Mutating a nanobody against a DUF2767 family protein

The target was a DUF2767 family protein from Enterobacterales.

Target sequence: MTRPGYGCILGGNCTEATMVDQGSDPIYDEACRIVGQSCLMLAQNGDEISRAQVAYQLKRIHWQIMEKTGESNLAIKLAIEQLEDGLEE

Starting nanobody, numbered sequentially along the chain: QVQLQESGGGLVQAGGSLRLSCAAAGRTSRIKAYGWFRQAPGKEREFVGTMLWDGSFTYYADSVKGRFIISRDNAKNTVYLQMNSLKPEDTAVYYCAASRSSTGGRDDFDYWGQGTQVTVSS

Here is the predicted structure of the unmutated complex.
Amino acid sequence: MTRPGYGCILGGNCTEATMVDQGSDPIYDEACRIVGQSCLMLAQNGDEISRAQVAYQLKRIHWQIMEKTGESNLAIKLAIEQLEDGLEE
Amino acid sequence: QVQLQESGGGLVQAGGSLRLSCAAAGRTSRIKAYGWFRQAPGKEREFVGTMLWDGSFTYYADSVKGRFIISRDNAKNTVYLQMNSLKPEDTAVYYCAASRSSTGGRDDFDYWGQGTQVTVSS
Repeated sequence: MTRPGYGCILGGNCTEATMVDQGSDPIYDEACRIVGQSCLMLAQNGDEISRAQVAYQLKRIHWQIMEKTGESNLAIKLAIEQLEDGLEE
Repeated sequence: QVQLQESGGGLVQAGGSLRLSCAAAGRTSRIKAYGWFRQAPGKEREFVGTMLWDGSFTYYADSVKGRFIISRDNAKNTVYLQMNSLKPEDTAVYYCAASRSSTGGRDDFDYWGQGTQVTVSS
């Protein structure tokens, strides 16, 4: 989905041109979607929804995908990193 | 900075068991995950299983789930792979690997052992 925005007609650097050229980060958007899927899956199973539980489920999913495809998934890695940055230790 | 040494490989009959060891030396305090991989002749290296350093998360490839168990000895900085109900298709060189990342990516393993041969005969 492309956002409409303002542009600089004169070609100078301005915040409005930056806003027009800045769309969503597709890796970040995918990470958010995957986190949402994980939360819904936990809720459907009657499990607690927490940062630690979502990170755990994402690690399982990440390894499942790597086993099937042979490739790491950048969105899942980003999601795990975002969830675990605040846990420390 | 981290050295990994596998041992315990050898020849075993189908249906048998074998335990591989992986001794970790060097700056092991920053290791967040251990993994086991294997490579059969003519095939690409495949994932076998992984364990976080504190044992809080384990994951096994479908081909070995229920037969292989990863464990750790805190006192010896040693990780084990217990292989039960072995099959001829388990024949491969087995590698121990270590990562400084807990995100669990296959590409996140920075340290590797030299491998130990496991051969399962009929």

All structures and binding outcomes here were computed, and none was measured.

1. The Asp107Tyr variant, in CDR3, showed poorer predicted binding than the starting design, our first baseline. Asp107 had only grazed the target's Ser72, and the tyrosine variant could not be placed with confidence. So faint a contact did not explain the loss.

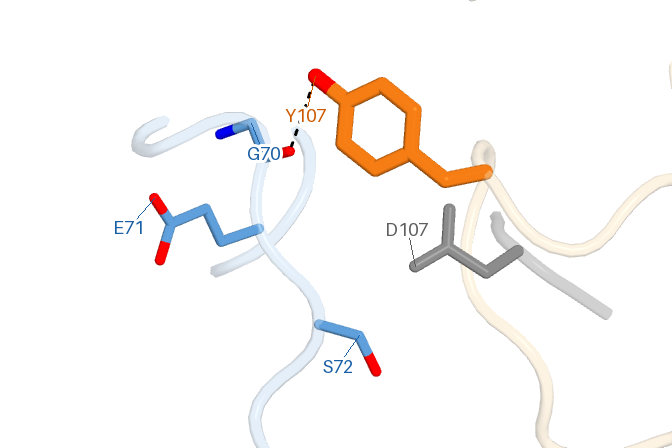
Asp107Tyr near target Gly70, Glu71 and Ser72, with the old side chain gray, the new one orange and target residues blue. Throughout, dashed lines are the polar contacts of just the one model drawn; the discussion ignores those that don't recur across predictions.

2. Phe57Ser, in CDR2, was one to drop, as it was predicted to bind worse. The phenylalanine had lain against Tyr56, Lys59, Arg60 and Trp63 of the target, and the variant gave no reliable pose. A small polar serine presumably could not cover that stretch of helix.

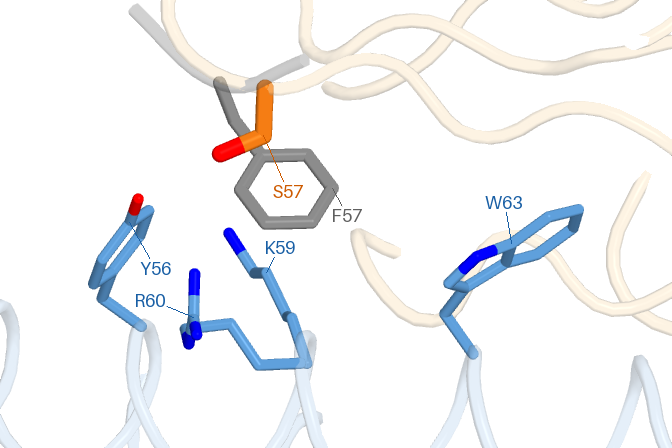
Phe57Ser with target Tyr56, Lys59, Arg60 and Trp63.

3. Asp108His, in CDR3, brought a loss of predicted affinity. Asp108 had formed a salt bridge with the target's Lys77. The mutant's position was uncertain, but histidine is mostly neutral and would be a poor substitute for a carboxylate beside a lysine.

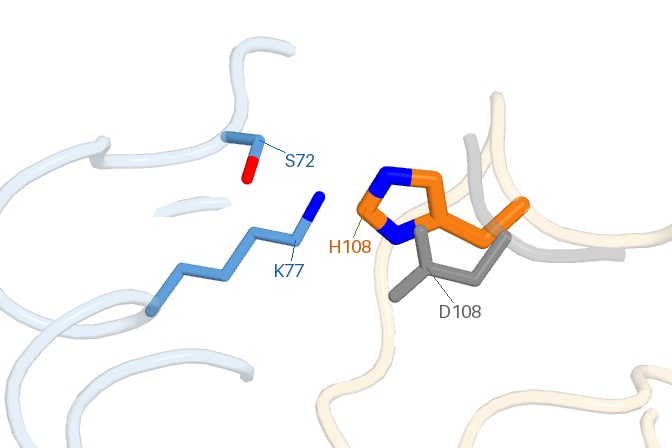
Asp108His with target Ser72 and Lys77.

4. With Leu52Tyr and Tyr59Val, both in CDR2, modelled recognition of the target was poorer than in the baseline. Leu52 had only brushed the target's Lys59, whereas the nanobody's Tyr59 had packed against Trp63 and Gln64 and hydrogen-bonded to Glu67. No dependable pose emerged. Valine lacks both ring and hydroxyl, which made it the likelier culprit, though the pair was not separated.

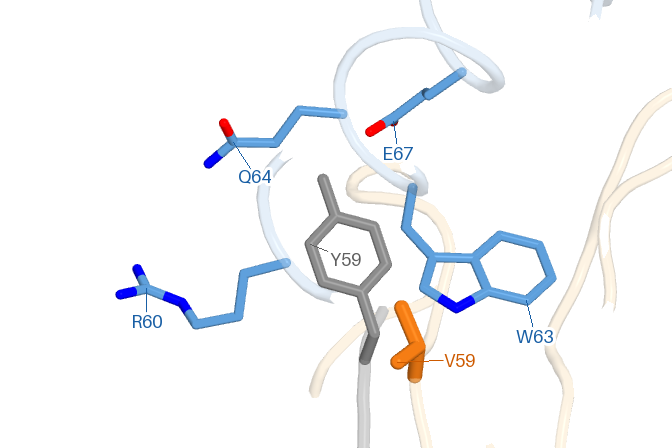
Tyr59Val with target Arg60, Trp63, Gln64 and Glu67.

5. Introducing Leu52Glu in CDR2 and Thr103Val in CDR3 raised predicted binding. Where leucine had hardly reached the target's Lys59, glutamate packed against it and formed a salt bridge, despite lying near the like-charged Glu84. Thr103 had rested on the target's Ile80 and Glu81, and valine, similar in shape but nonpolar, lay on Ile80 and Lys77. Either mutation could have helped, and both entered the baseline.

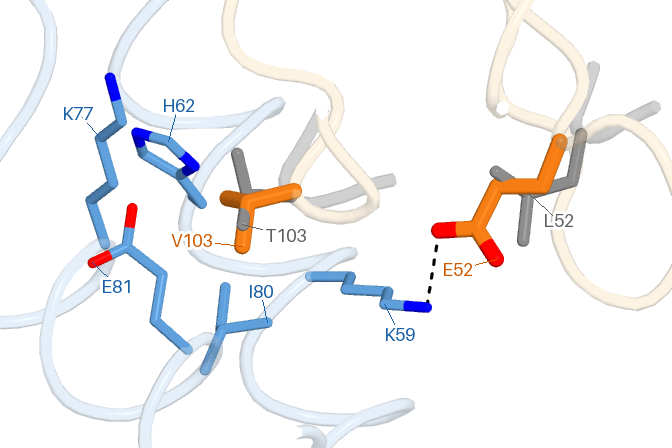
Thr103Val and Leu52Glu with target Lys59, His62, Lys77, Ile80 and Glu81.

6. Phe57Met in CDR2 with Val103Gly in CDR3 greatly impaired computed binding. The variant had no trustworthy pose. Flexible methionine replaced the flat ring that spanned four target residues, and glycine left no side chain for the target's Lys77 and Ile80, so packing probably suffered in both loops.

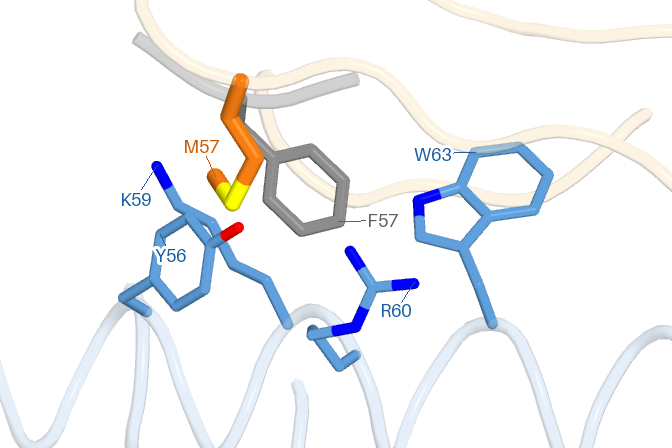
Phe57Met, with the variant laid onto the earlier pose, beside target Tyr56, Lys59, Arg60 and Trp63.

7. The Arg106Pro variant, in CDR3, showed essentially unchanged predicted binding. Arginine had skimmed the target's Met66 and Gly70, while proline packed against Trp63 and Met66. Those nonpolar contacts looked reasonable but brought no clear benefit, and Arg106 stayed.

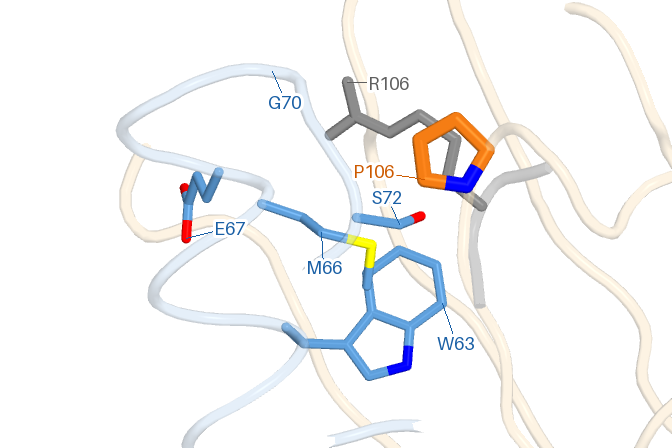
Arg106Pro with target Trp63, Met66, Glu67, Gly70 and Ser72.

8. Ser102Asn with Arg106Ile, both in CDR3, gave neither gain nor loss to speak of in the prediction. In this baseline Ser102 only grazed the target's Lys59 and Glu84, and asparagine made a hydrogen bond to Glu84. Isoleucine, like proline before it, settled on Trp63 and Met66. Again, extra contacts were not enough, and neither mutation was kept.

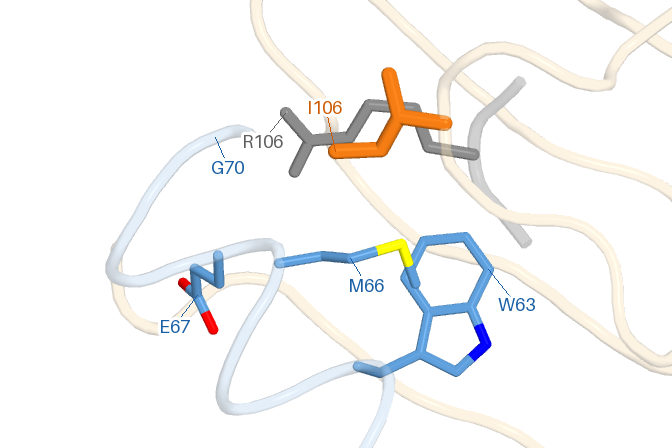
Arg106Ile with target Trp63, Met66, Glu67 and Gly70.

9. Gly105Ser with Arg106Phe, neighbors in CDR3, brought a gain in predicted affinity and became the baseline. Gly105 had sat loosely by the target's His62, Trp63 and Met66, and serine now packed against Met66. Phenylalanine lay on Trp63 and Met66. Since proline and isoleucine had reached the same two residues without a gain, the difference may have come from the broader aromatic face, the serine, or both.

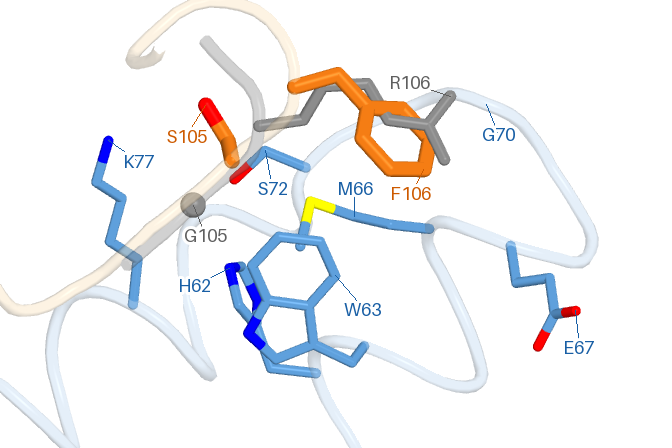
Arg106Phe and Gly105Ser with target His62, Trp63, Met66, Glu67, Gly70, Ser72 and Lys77.

10. With Phe57Pro in CDR2 and Phe106Pro in CDR3, modelled recognition was far poorer than in the baseline. Two rings that had touched the target's Trp63 were gone, and no pose could be trusted. Proline had been tolerated at 106 in step 7, so suspicion fell mainly on 57, where it would remove packing and constrain the backbone.

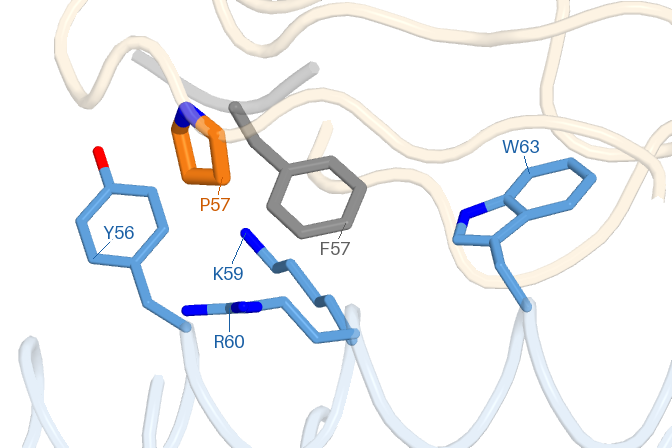
Phe57Pro with target Tyr56, Lys59, Arg60 and Trp63.

11. Introducing Glu52Leu and Tyr59Leu in CDR2 sharply lowered predicted binding. The complex could not be modelled with confidence. The first mutation removed the charge paired with the target's Lys59, and the second removed the hydroxyl bonded to its Glu67. Leucine can supply neither interaction, and both losses plausibly counted.

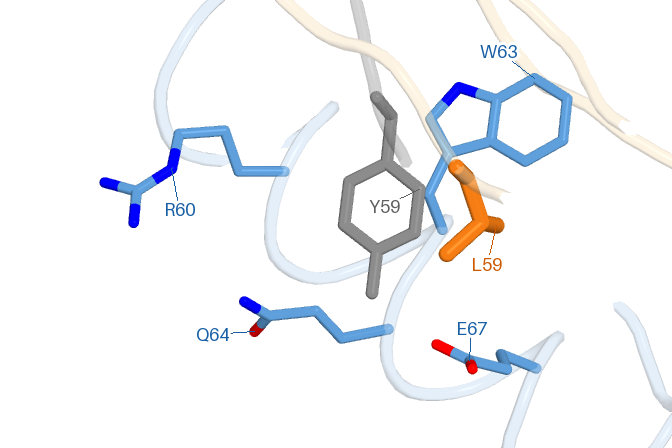
Tyr59Leu with target Arg60, Trp63, Gln64 and Glu67.

12. Tyr59Thr in CDR2 with Val103Ile in CDR3 severely impaired computed binding. Isoleucine kept valine's contacts in this baseline, with the target's Lys77, Ile80 and Glu81. Threonine still touched Trp63 but lost Gln64 and the hydrogen bond to Glu67, and the backbone of the nanobody's Thr58 lost its bond to the target's Arg60. That pointed to position 59, where a short side chain apparently could not match tyrosine's reach.

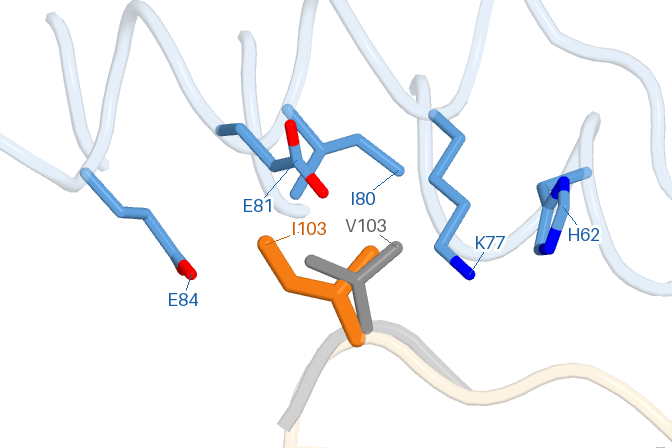
Val103Ile with target His62, Lys77, Ile80, Glu81 and Glu84.

13. The variant with Glu52Tyr in CDR2 and Phe109Tyr in CDR3 showed poorer predicted binding. Tyr52 still leaned on the target's Lys59 but could not form the salt bridge, while Tyr109 packed against Trp63 as phenylalanine had. The missing charge was the simplest explanation, although the added hydroxyl at 109 might also have cost something.

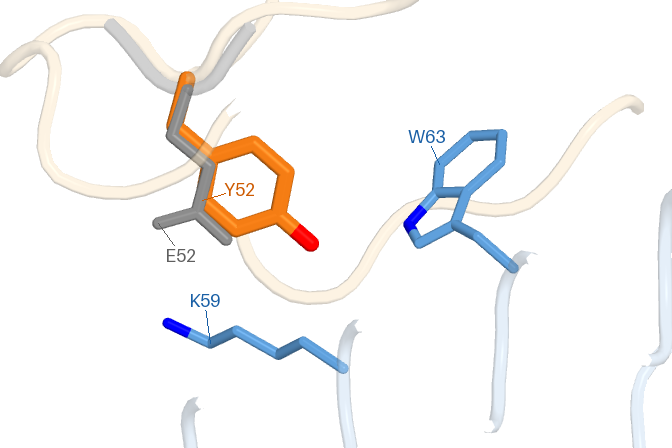
Glu52Tyr with target Lys59 and Trp63.

14. Phe57Tyr in CDR2 with Phe109Leu in CDR3 was a pair to drop, predicted to bind far worse. Both phenylalanines had packed against the target's Trp63, and the variant yielded no credible pose. Perhaps there was no room for a hydroxyl at 57, or leucine fitted the tryptophan less well than a ring did. This step could not distinguish the two.

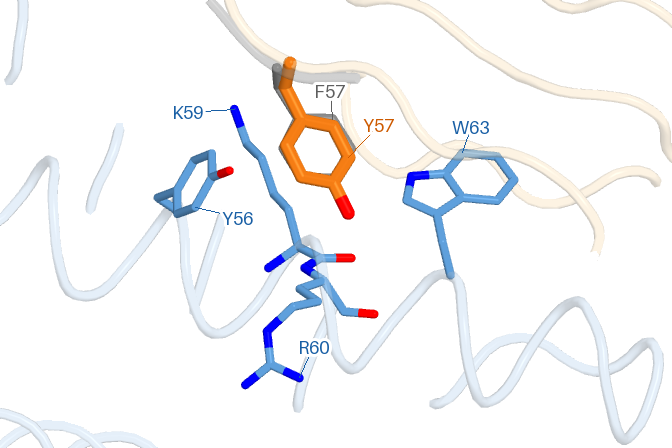
Phe57Tyr with target Tyr56, Lys59, Arg60 and Trp63.

15. Thr50Val in CDR2 with Ser105Tyr in CDR3 brought a loss of predicted affinity. Valine kept threonine's contact with the target's Trp63, but the pose shifted. Whereas Ser105 had touched Met66, tyrosine packed against the target's Ile80 and Glu81 and hydrogen-bonded to Glu84, and the nanobody's Val103 moved onto Lys59 and Trp63. The salt bridge from Glu52 and the backbone bond from Thr58 were lost. The bulky tyrosine may have forced a rearrangement that cost more than it gained.

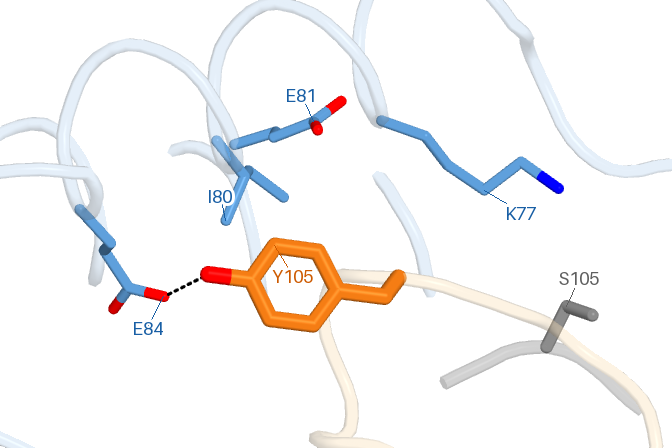
Ser105Tyr, with the old nanobody laid onto the new pose, beside target Lys77, Ile80, Glu81 and Glu84.

16. In the Gly104Pro variant, in CDR3, modelled recognition improved over the baseline, and the mutation was kept. Proline preserved glycine's backbone hydrogen bond to the target's His62 and added packing against Trp63. The neighboring Val103 also gained a contact with His62, although Thr58 lost its backbone bond to Arg60. Besides adding nonpolar surface, proline may have stiffened the loop in a suitable shape.

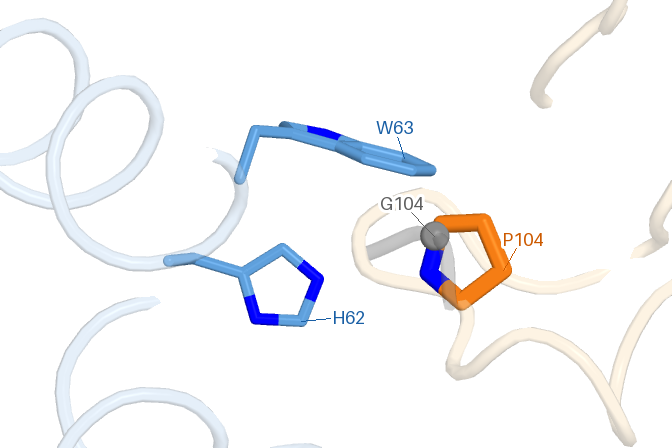
Gly104Pro with target His62 and Trp63.

17. Introducing Phe57Ser in CDR2, now on this baseline, greatly lowered predicted binding. As in step 2, replacing the ring that covered the target's Tyr56, Lys59, Arg60 and Trp63 left no reliable pose. The gains made elsewhere evidently could not compensate.

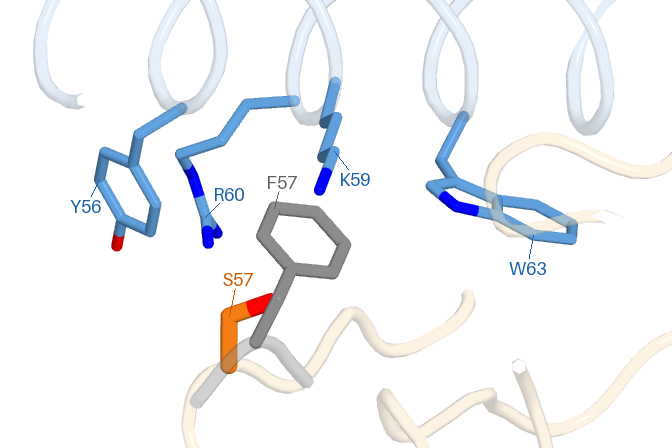
Phe57Ser with target Tyr56, Lys59, Arg60 and Trp63.

18. Phe57Ala with Tyr59Arg, both in CDR2, badly impaired computed binding. The variant's placement was uncertain. Alanine offered little to replace the phenylalanine's packing. Arginine might in principle have paired with the target's Glu67, but it also put a positive charge where tyrosine had rested against the target's Arg60.

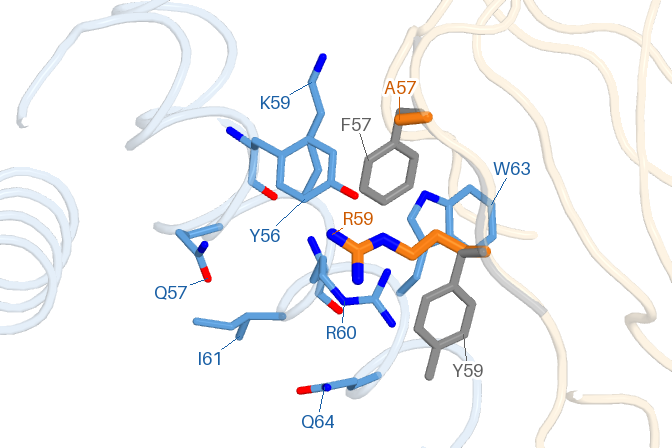
Tyr59Arg and Phe57Ala, with the variant laid onto the earlier pose, beside target Tyr56, Gln57, Lys59, Arg60, Ile61, Trp63 and Gln64.

The best design came from step 16 and carried Leu52Glu, Thr103Val, Gly104Pro, Gly105Ser and Arg106Phe. It was predicted to bind far better than the start, with moderate confidence in the modelled interface.

Final sequence: QVQLQESGGGLVQAGGSLRLSCAAAGRTSRIKAYGWFRQAPGKEREFVGTMEWDGSFTYYADSVKGRFIISRDNAKNTVYLQMNSLKPEDTAVYYCAASRSSVPSFDDFDYWGQGTQVTVSS

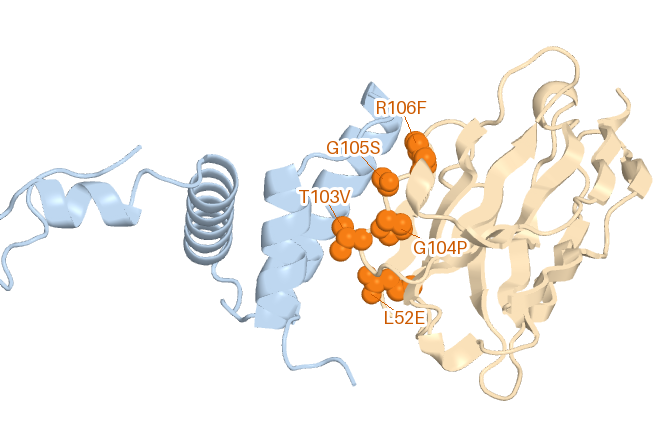
The final complex, with the target pale blue, the nanobody pale orange and side chains that differ from the start as orange spheres.

The predictions favored a binder built around the target's Trp63, enclosed by the nanobody's framework Phe47 together with Thr50, Phe57, Tyr59, Pro104 and Phe109. They favored phenylalanine at 57 for broad packing, and tyrosine at 59 to combine packing with a hydrogen bond to the target's Glu67. Every variant that replaced either ring fared worse, although only 57 was mutated alone.

Around that core, the models favored acidic side chains at 52 and 108, facing the target's Lys59 and Lys77. In CDR3 they favored valine at 103 against the target's Ile80, proline at 104 beside His62, and a small residue at 105 followed by phenylalanine at 106 on Met66. They argued against losing either salt bridge, placing tyrosine at 107 or, more tentatively, at 105, and assuming that an added contact must improve binding.